The starting design is a helical minibinder of 90 residues. Its target is the Na+-translocating membrane potential-generating system MpsC domain-containing protein from Bacillales, possibly represented here by a single domain.

Target sequence: MNTIDTHTKEQQFSNLVRSYRKEYVGKGPNSIRVSFKDNWAIAHMTGVLSKVESFYLNDKRNESMLHYTRTEKIKQMYKEIDVNEMESLVGAKFVKLFTDIDLNDDEVISIFVFDKSIE

Starting binder sequence: SELEEEVEEVIEELESPEDKELKKIYELAKKPKFTKDELLEIIDMYIDLLENNLRYSIDKKGRRYMQVLLRLLEKQAEKVMKAEAEEAAQ

Predicted complex (target, then binder):
């Protein structure tokens, strides 16, 4: 077993996710932890909302729009951007993203699905 | 300031009809004062624009425009919150 290589790849994956979100969303998470399992990269993030978005949530009527932006639009983003560096890192083709956000806790779980095992 | 210069540069670049809504948001967001409700309305316009216009999320130029606007809105939100804190301290 090569635990060091897997841990290093998970850290590198977390850095890529942080970079993609900074570049294409405008803000990276305050914390991120990535774990590989089979063909999934599982990212747990906190502190993903900007100060503007946090201010926006002071009105609960705005939750639906922001939730859509942080789920469906994020999935759309990953379909459109260049993910070659991510794919090269894990040695597999990116297939799709599952993602959801808990707006109250400012917490995201994302699962990046690949076409074969990345462990 | 550097942000104010960047804001004016972006506004000058937003000359095409397809960028008219973004230019409107910029002009509203650079005003010197806001009530909380006024700022929330501008932020709503910003989020709605992102939701409906993929190019502002994907294209390098569009991303720059949205990142500059985000920094402007953060500054304005901080000013509104600071003004509320000052009122509470009186």

The binder meets a mostly helical surface with its third, fourth and fifth helices. Binder L39, L40, I43 and I47 in helix 3, together with L70, L73, A77, V80 and M81 in helix 5, cover a hydrophobic patch around target V52, F55 and Y56. Helix 4 lies against target Q76 and E80, while binder R63 and E78 form salt bridges with target E23 and K51, respectively.

Every structure and outcome here comes from computation, not measurement. Each step is compared with the parent sequence, meaning the best design up to that point.

The first step is L54I in helix 4, where the leucine rests against target Q76 and E80. On this prediction, L54I would make binding stronger. The isoleucine keeps only the Q76 contact, so the contacts do not explain the gain, though its shape may suit the site better. L54I enters the parent sequence.

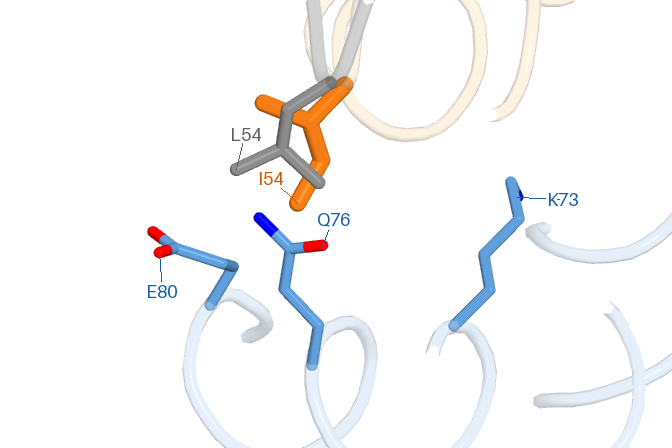
L54I beside target K73, Q76 and E80, with the old side chain in gray, the new one in orange and target residues in blue. Only one of the repeated predictions is pictured each time, with dashes for its possible hydrogen bonds; some don't hold up in repeat predictions, and the text doesn't count them.

L73Y changes a helix 5 leucine that lies against target V52. The computed verdict is strongly detrimental, and the leucine stays. The variant cannot be placed reliably on the target. A likely reason is that a rigid ring with a polar tip does not fit the space the leucine fills.

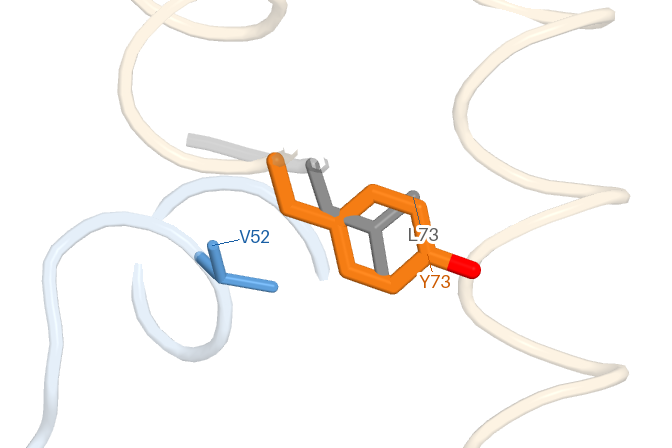
L73Y shown with target V52.

The neighboring binder residue, E74, touches target K51 and V52, and the next change is E74P. Bearing this substitution, the binder is predicted to bind much less strongly, so it is set aside. No dependable complex emerges. Proline lacks the backbone NH that a helix uses for hydrogen bonding, so it may distort helix 5 where it meets the target.

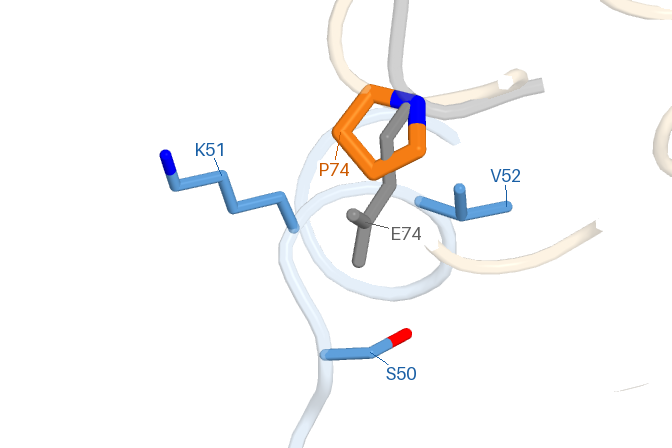
E74P shown with target S50, K51 and V52.

E51R/I58R introduces two arginines. Binder E51, in helix 3, touches target Y68 and hydrogen bonds to T69, while binder I58, in helix 4, leans on target E80. The predicted effect on binding is highly unfavorable, and neither change is kept. The binding arrangement becomes uncertain. Long, charged side chains may be hard to house here, but this step cannot divide the blame.

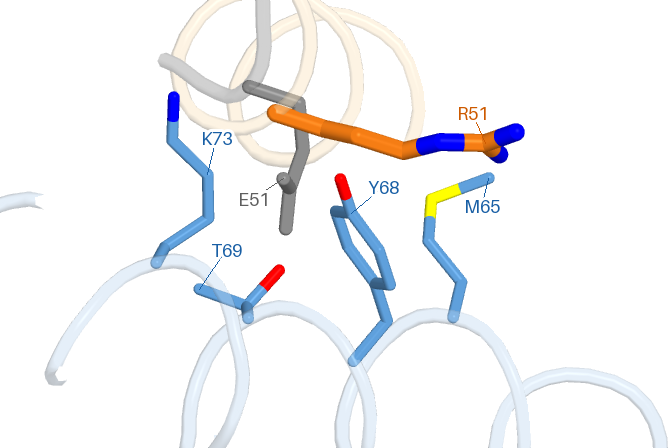
The E51R change shown with target M65, Y68, T69 and K73.

I58K alone replaces the isoleucine beside target E80. By this calculation, it would make binding far weaker, and the parent sequence stands. A lysine might be expected to pair with the glutamate, yet the model finds no convincing way to seat the binder. An opposite charge nearby apparently cannot make up for losing a compact hydrophobic side chain.

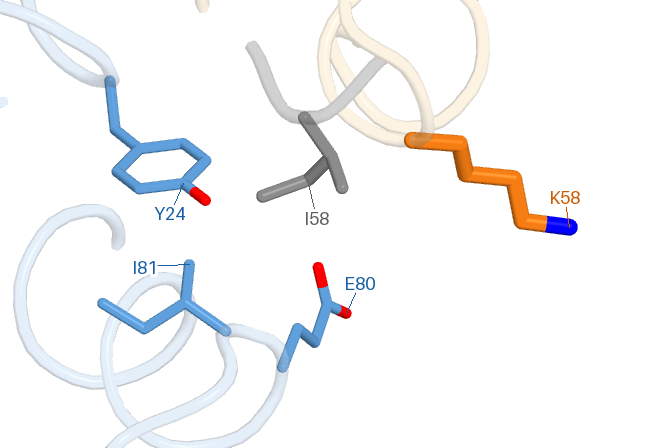
I58K shown with target Y24, E80 and I81.

I58M puts an uncharged residue at the same contact with target E80. The modelled verdict is severely detrimental, so I58 remains. Again there is no trustworthy complex to inspect. Since both lysine and methionine are long and flexible, the position may depend on the short, branched shape of isoleucine as well as its hydrophobicity.

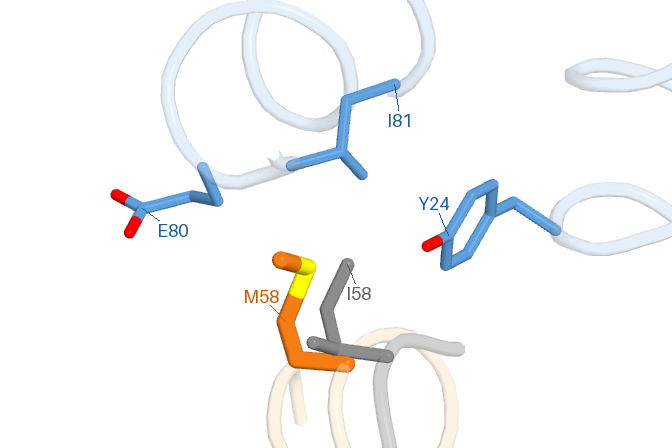
I58M shown with target Y24, E80 and I81.

E51A shortens the binder glutamate that touches target Y68 and hydrogen bonds to T69. With this substitution, the binder is expected to bind much more strongly. The alanine nestles against target M65 and Y68, and target K73 gains both a hydrogen bond to the backbone of binder L50 and a contact with binder I54. A small, neutral side chain probably lets the surfaces settle together, which can be worth more than a hydrogen bond. E51A joins L54I in the parent sequence.

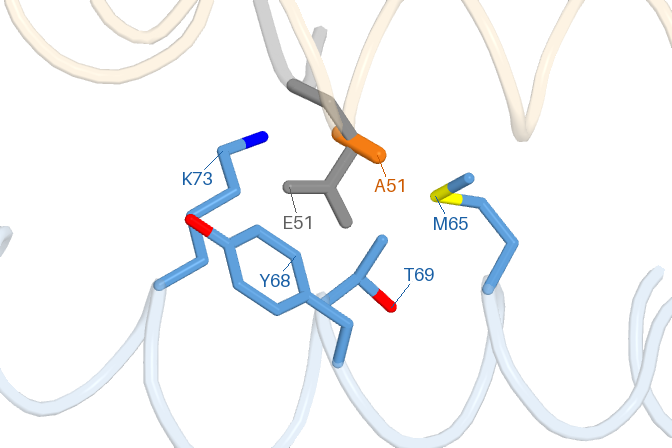
E51A shown with target M65, Y68, T69 and K73.

L50Y/I58P alters binder L50 in helix 3, whose backbone now bonds to target K73, and binder I58, now against target M77 and E80. Its computed effect is very unfavorable, and the pair is dropped. Y50 touches target T69 but lacks the K73 bond, and P58 makes no lasting contact. Binder I47 also loses target L66, and binder I54 loses target K73 and Q76. Proline may disturb helix 4, although the bulky tyrosine could contribute.

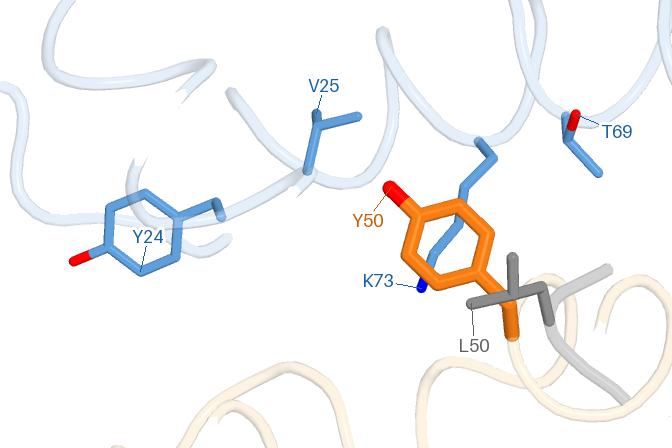
The L50Y change shown with target Y24, V25, T69 and K73.

Q67Y replaces a helix 5 glutamine that hydrogen bonds to the backbone of target E23. On this prediction, binding would be about the same, so the glutamine is retained. The tyrosine only grazes G26 in a target loop, which suggests that the original hydrogen bond contributes little.

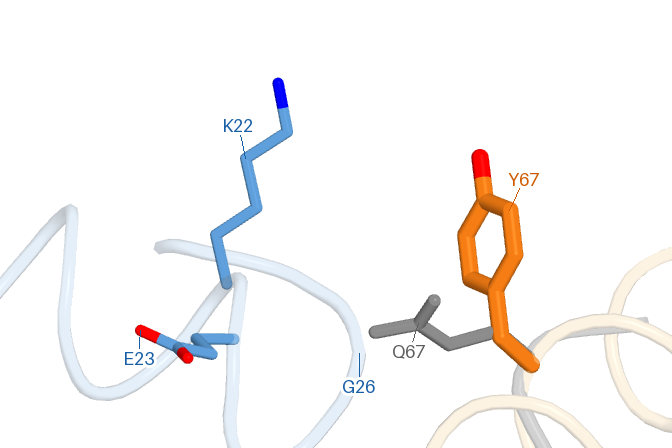
Q67Y shown with target K22, E23 and G26.

E74D keeps the charge of the binder glutamate lying on target V52 but removes one methylene group. The predicted verdict is detrimental, and E74 stays. The aspartate hydrogen bonds to the backbone of target K51 and V52, and both it and binder E78 press against K51. However, binder L70 loses its contact with V52. The new polar bonds may not repay the lost hydrophobic packing.

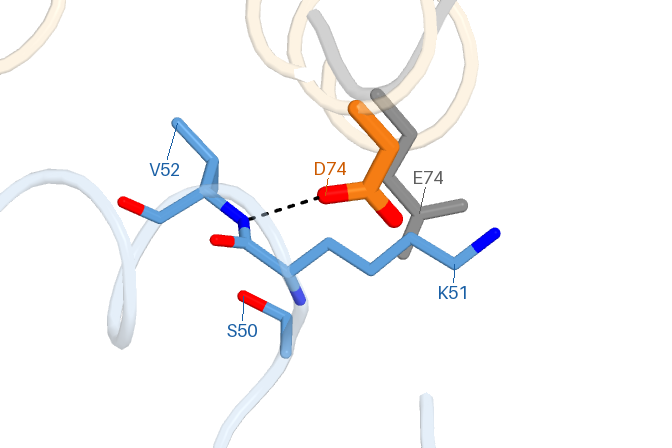
E74D shown with target S50, K51 and V52.

R63P changes the helix 5 arginine that lies along target E23 and Y24 and forms a salt bridge with E23. Carrying it, the binder is modelled as binding less strongly, so the arginine is kept. Proline scarcely reaches either residue, and the bond between binder L50 and target K73 disappears. Losing the arginine's reach and charge is a plausible cause, and backbone strain may add to it.

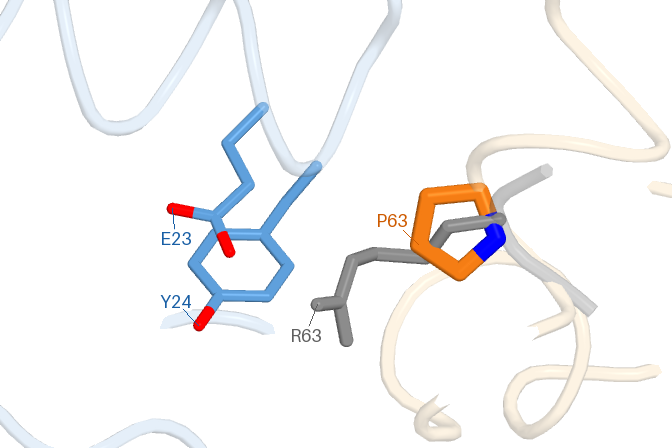
R63P shown with target E23 and Y24.

E78F replaces another salt-bridging residue of helix 5, the partner of target K51. Its predicted effect on binding is essentially null, and the parent sequence is unchanged. The phenylalanine finds no consistent contact with the target. This salt bridge seems dispensable, perhaps because water satisfies the charges about as well as they satisfy each other.

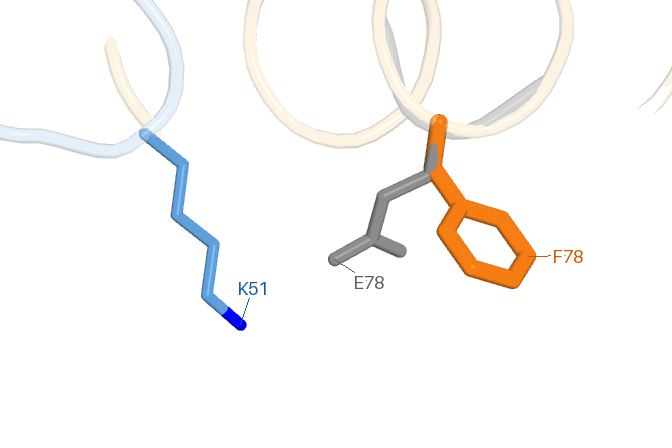
E78F shown with target K51.

S57Q lengthens a helix 4 serine that hydrogen bonds to target K73 in the current parent sequence. As modelled, it would make binding little different, and it is not adopted. The glutamine reaches target M77, while binder L50 and I54 lose their contacts with K73. The gain and the losses may roughly cancel.

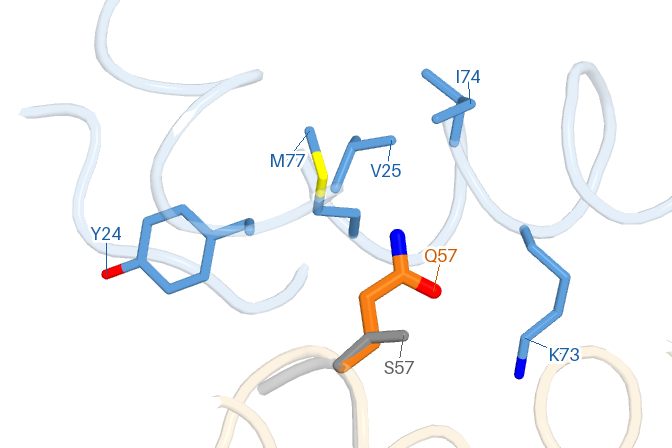
S57Q shown with target Y24, V25, K73, I74 and M77.

S57R/A77V changes that same serine along with a helix 5 alanine resting on target F55. The computed verdict is beneficial. R57 lies against target Y24 and M77 and hydrogen bonds to the Y24 backbone, while V77 touches target K51 and V52 as well as F55. The backbone bond to target K73 shifts from binder L50 to A51, binder E78 gains packing against target K51, and binder L70 loses touch with target S50. Fuller packing at either changed site could explain the gain, and both changes pass into the parent sequence.

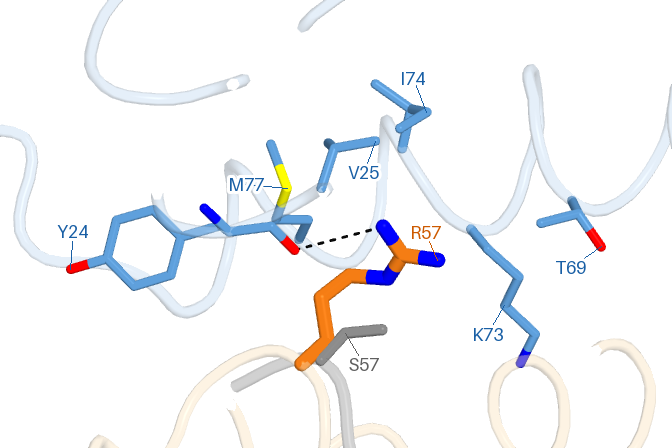
The S57R change shown with target Y24, V25, T69, K73, I74 and M77.

D44F replaces a helix 3 aspartate that both touches target Y56 and hydrogen bonds to it. Bearing D44F, the binder is predicted to hold the target less strongly, so D44 remains. The phenylalanine still meets Y56 but cannot form the bond, and binder V77 and E78 lose their packing against target K51. The tyrosine's hydroxyl probably favors a polar partner, even beside a hydrophobic patch.

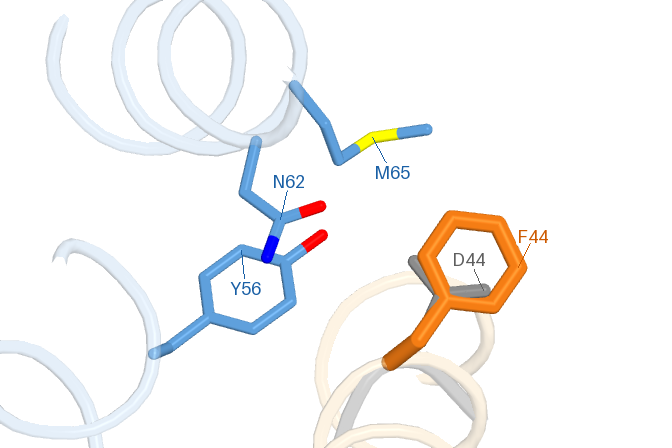
D44F shown with target Y56, N62 and M65.

R57K/Q67L changes the binder arginine at target Y24 and M77, and the glutamine that by now only brushes target K22 and E23. The modelled effect is strongly unfavorable, and both changes are discarded. K57 has no bond to the Y24 backbone and only faint contact with target Y24 and K73, while L67 settles on target G26. Either the looser fit at 57 or a leucine against the loop could be responsible.

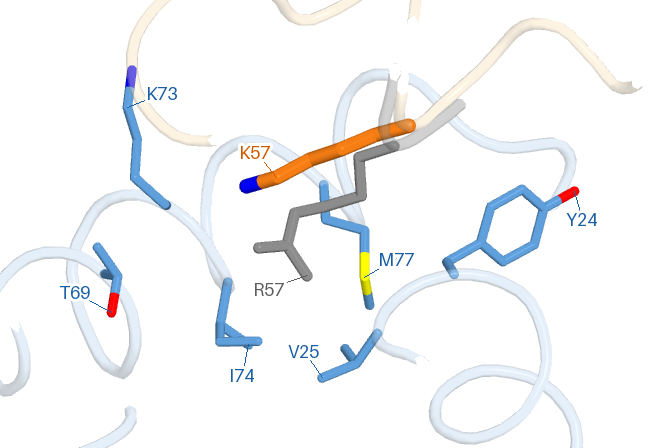
The R57K change shown with target Y24, V25, T69, K73, I74 and M77.

R57V exchanges the same arginine, with its Y24 and M77 contacts, for a small, branched residue. On this prediction, binding would be much the same, and R57 stays. The valine touches target K73 and M77, binder I58 reaches target I81, and binder R63 and Q67 hydrogen bond to the backbone of target E23. These contacts may compensate, so the arginine appears replaceable. That leaves A77V a plausible source of the earlier gain, although it has not been tried alone.

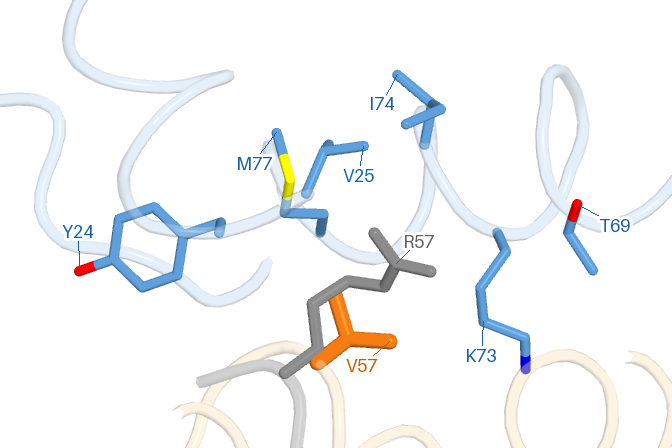
R57V shown with target Y24, V25, T69, K73, I74 and M77.

E74W puts tryptophan in place of the binder glutamate on target V52. The predicted verdict is heavily detrimental, and the change is rejected. The ring meets target K51 instead of V52. Binder R57 gains a hydrogen bond to target Q76 but also sits near the like charge of target K73. Taken with the proline and aspartate variants, this suggests that position 74 needs a helix-friendly side chain of suitable length to lie on V52.

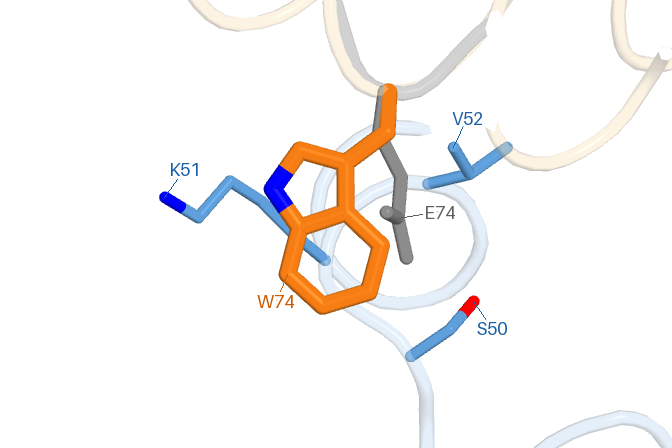
E74W shown with target S50, K51 and V52.

I43W/Q67K changes the helix 3 isoleucine that sits among target V52, F55 and Y56, together with the glutamine at the fringe of target K22 and E23. With these substitutions, the binder is expected to bind far less strongly, and neither is carried forward. No reliable bound structure results. Tryptophan may overfill the middle of the hydrophobic patch, but a contribution from the lysine cannot be excluded.

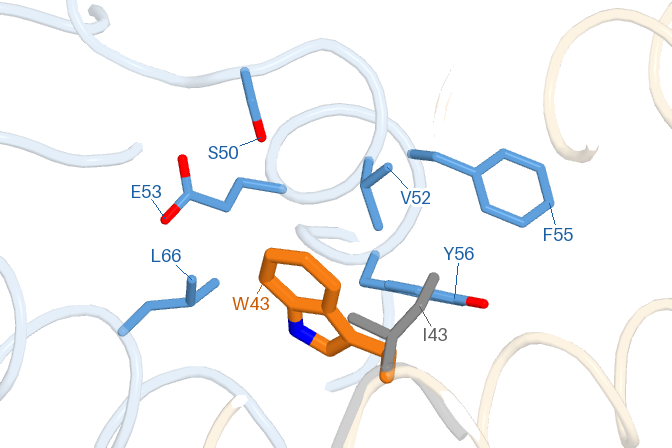
The I43W change shown with target S50, V52, E53, F55, Y56 and L66.

The best design of the series is E51A/L54I/S57R/A77V. It is predicted to bind far better than the starting design, and its interface is modelled with confidence.

Final binder sequence: SELEEEVEEVIEELESPEDKELKKIYELAKKPKFTKDELLEIIDMYIDLLANNIRYRIDKKGRRYMQVLLRLLEKQVEKVMKAEAEEAAQ

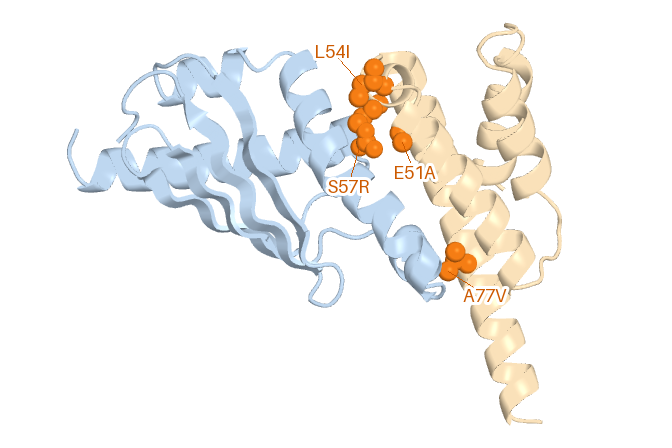
The whole final complex, with the target in pale blue, the binder in pale orange and side chains that differ from the start as orange spheres.

The predictions favor a binder that covers target V52, F55 and Y56 with closely fitting nonpolar side chains. Binder L39, L40, I43 and I47 do so from one helix, and L70, L73, V77, V80 and M81 from another. Toward target K73, Q76 and E80, they favor a small residue such as alanine at binder position 51 and isoleucine at 54 and 58. Position 57 accepts arginine or valine, both of which reach target M77.

Among the binder's polar residues, the predictions favor keeping D44 for its bond to target Y56, R63 for its reach to target E23 and Y24, and E74 for its fit against target V52. The E78 salt bridge and the Q67 hydrogen bond seem to matter less. The predictions disfavor proline in the contact helices, large aromatic residues at binder positions 73, 74 and probably 43, and long, flexible side chains at 58. On this surface, a new hydrogen bond or charge pair is unlikely to help if it costs a close fit.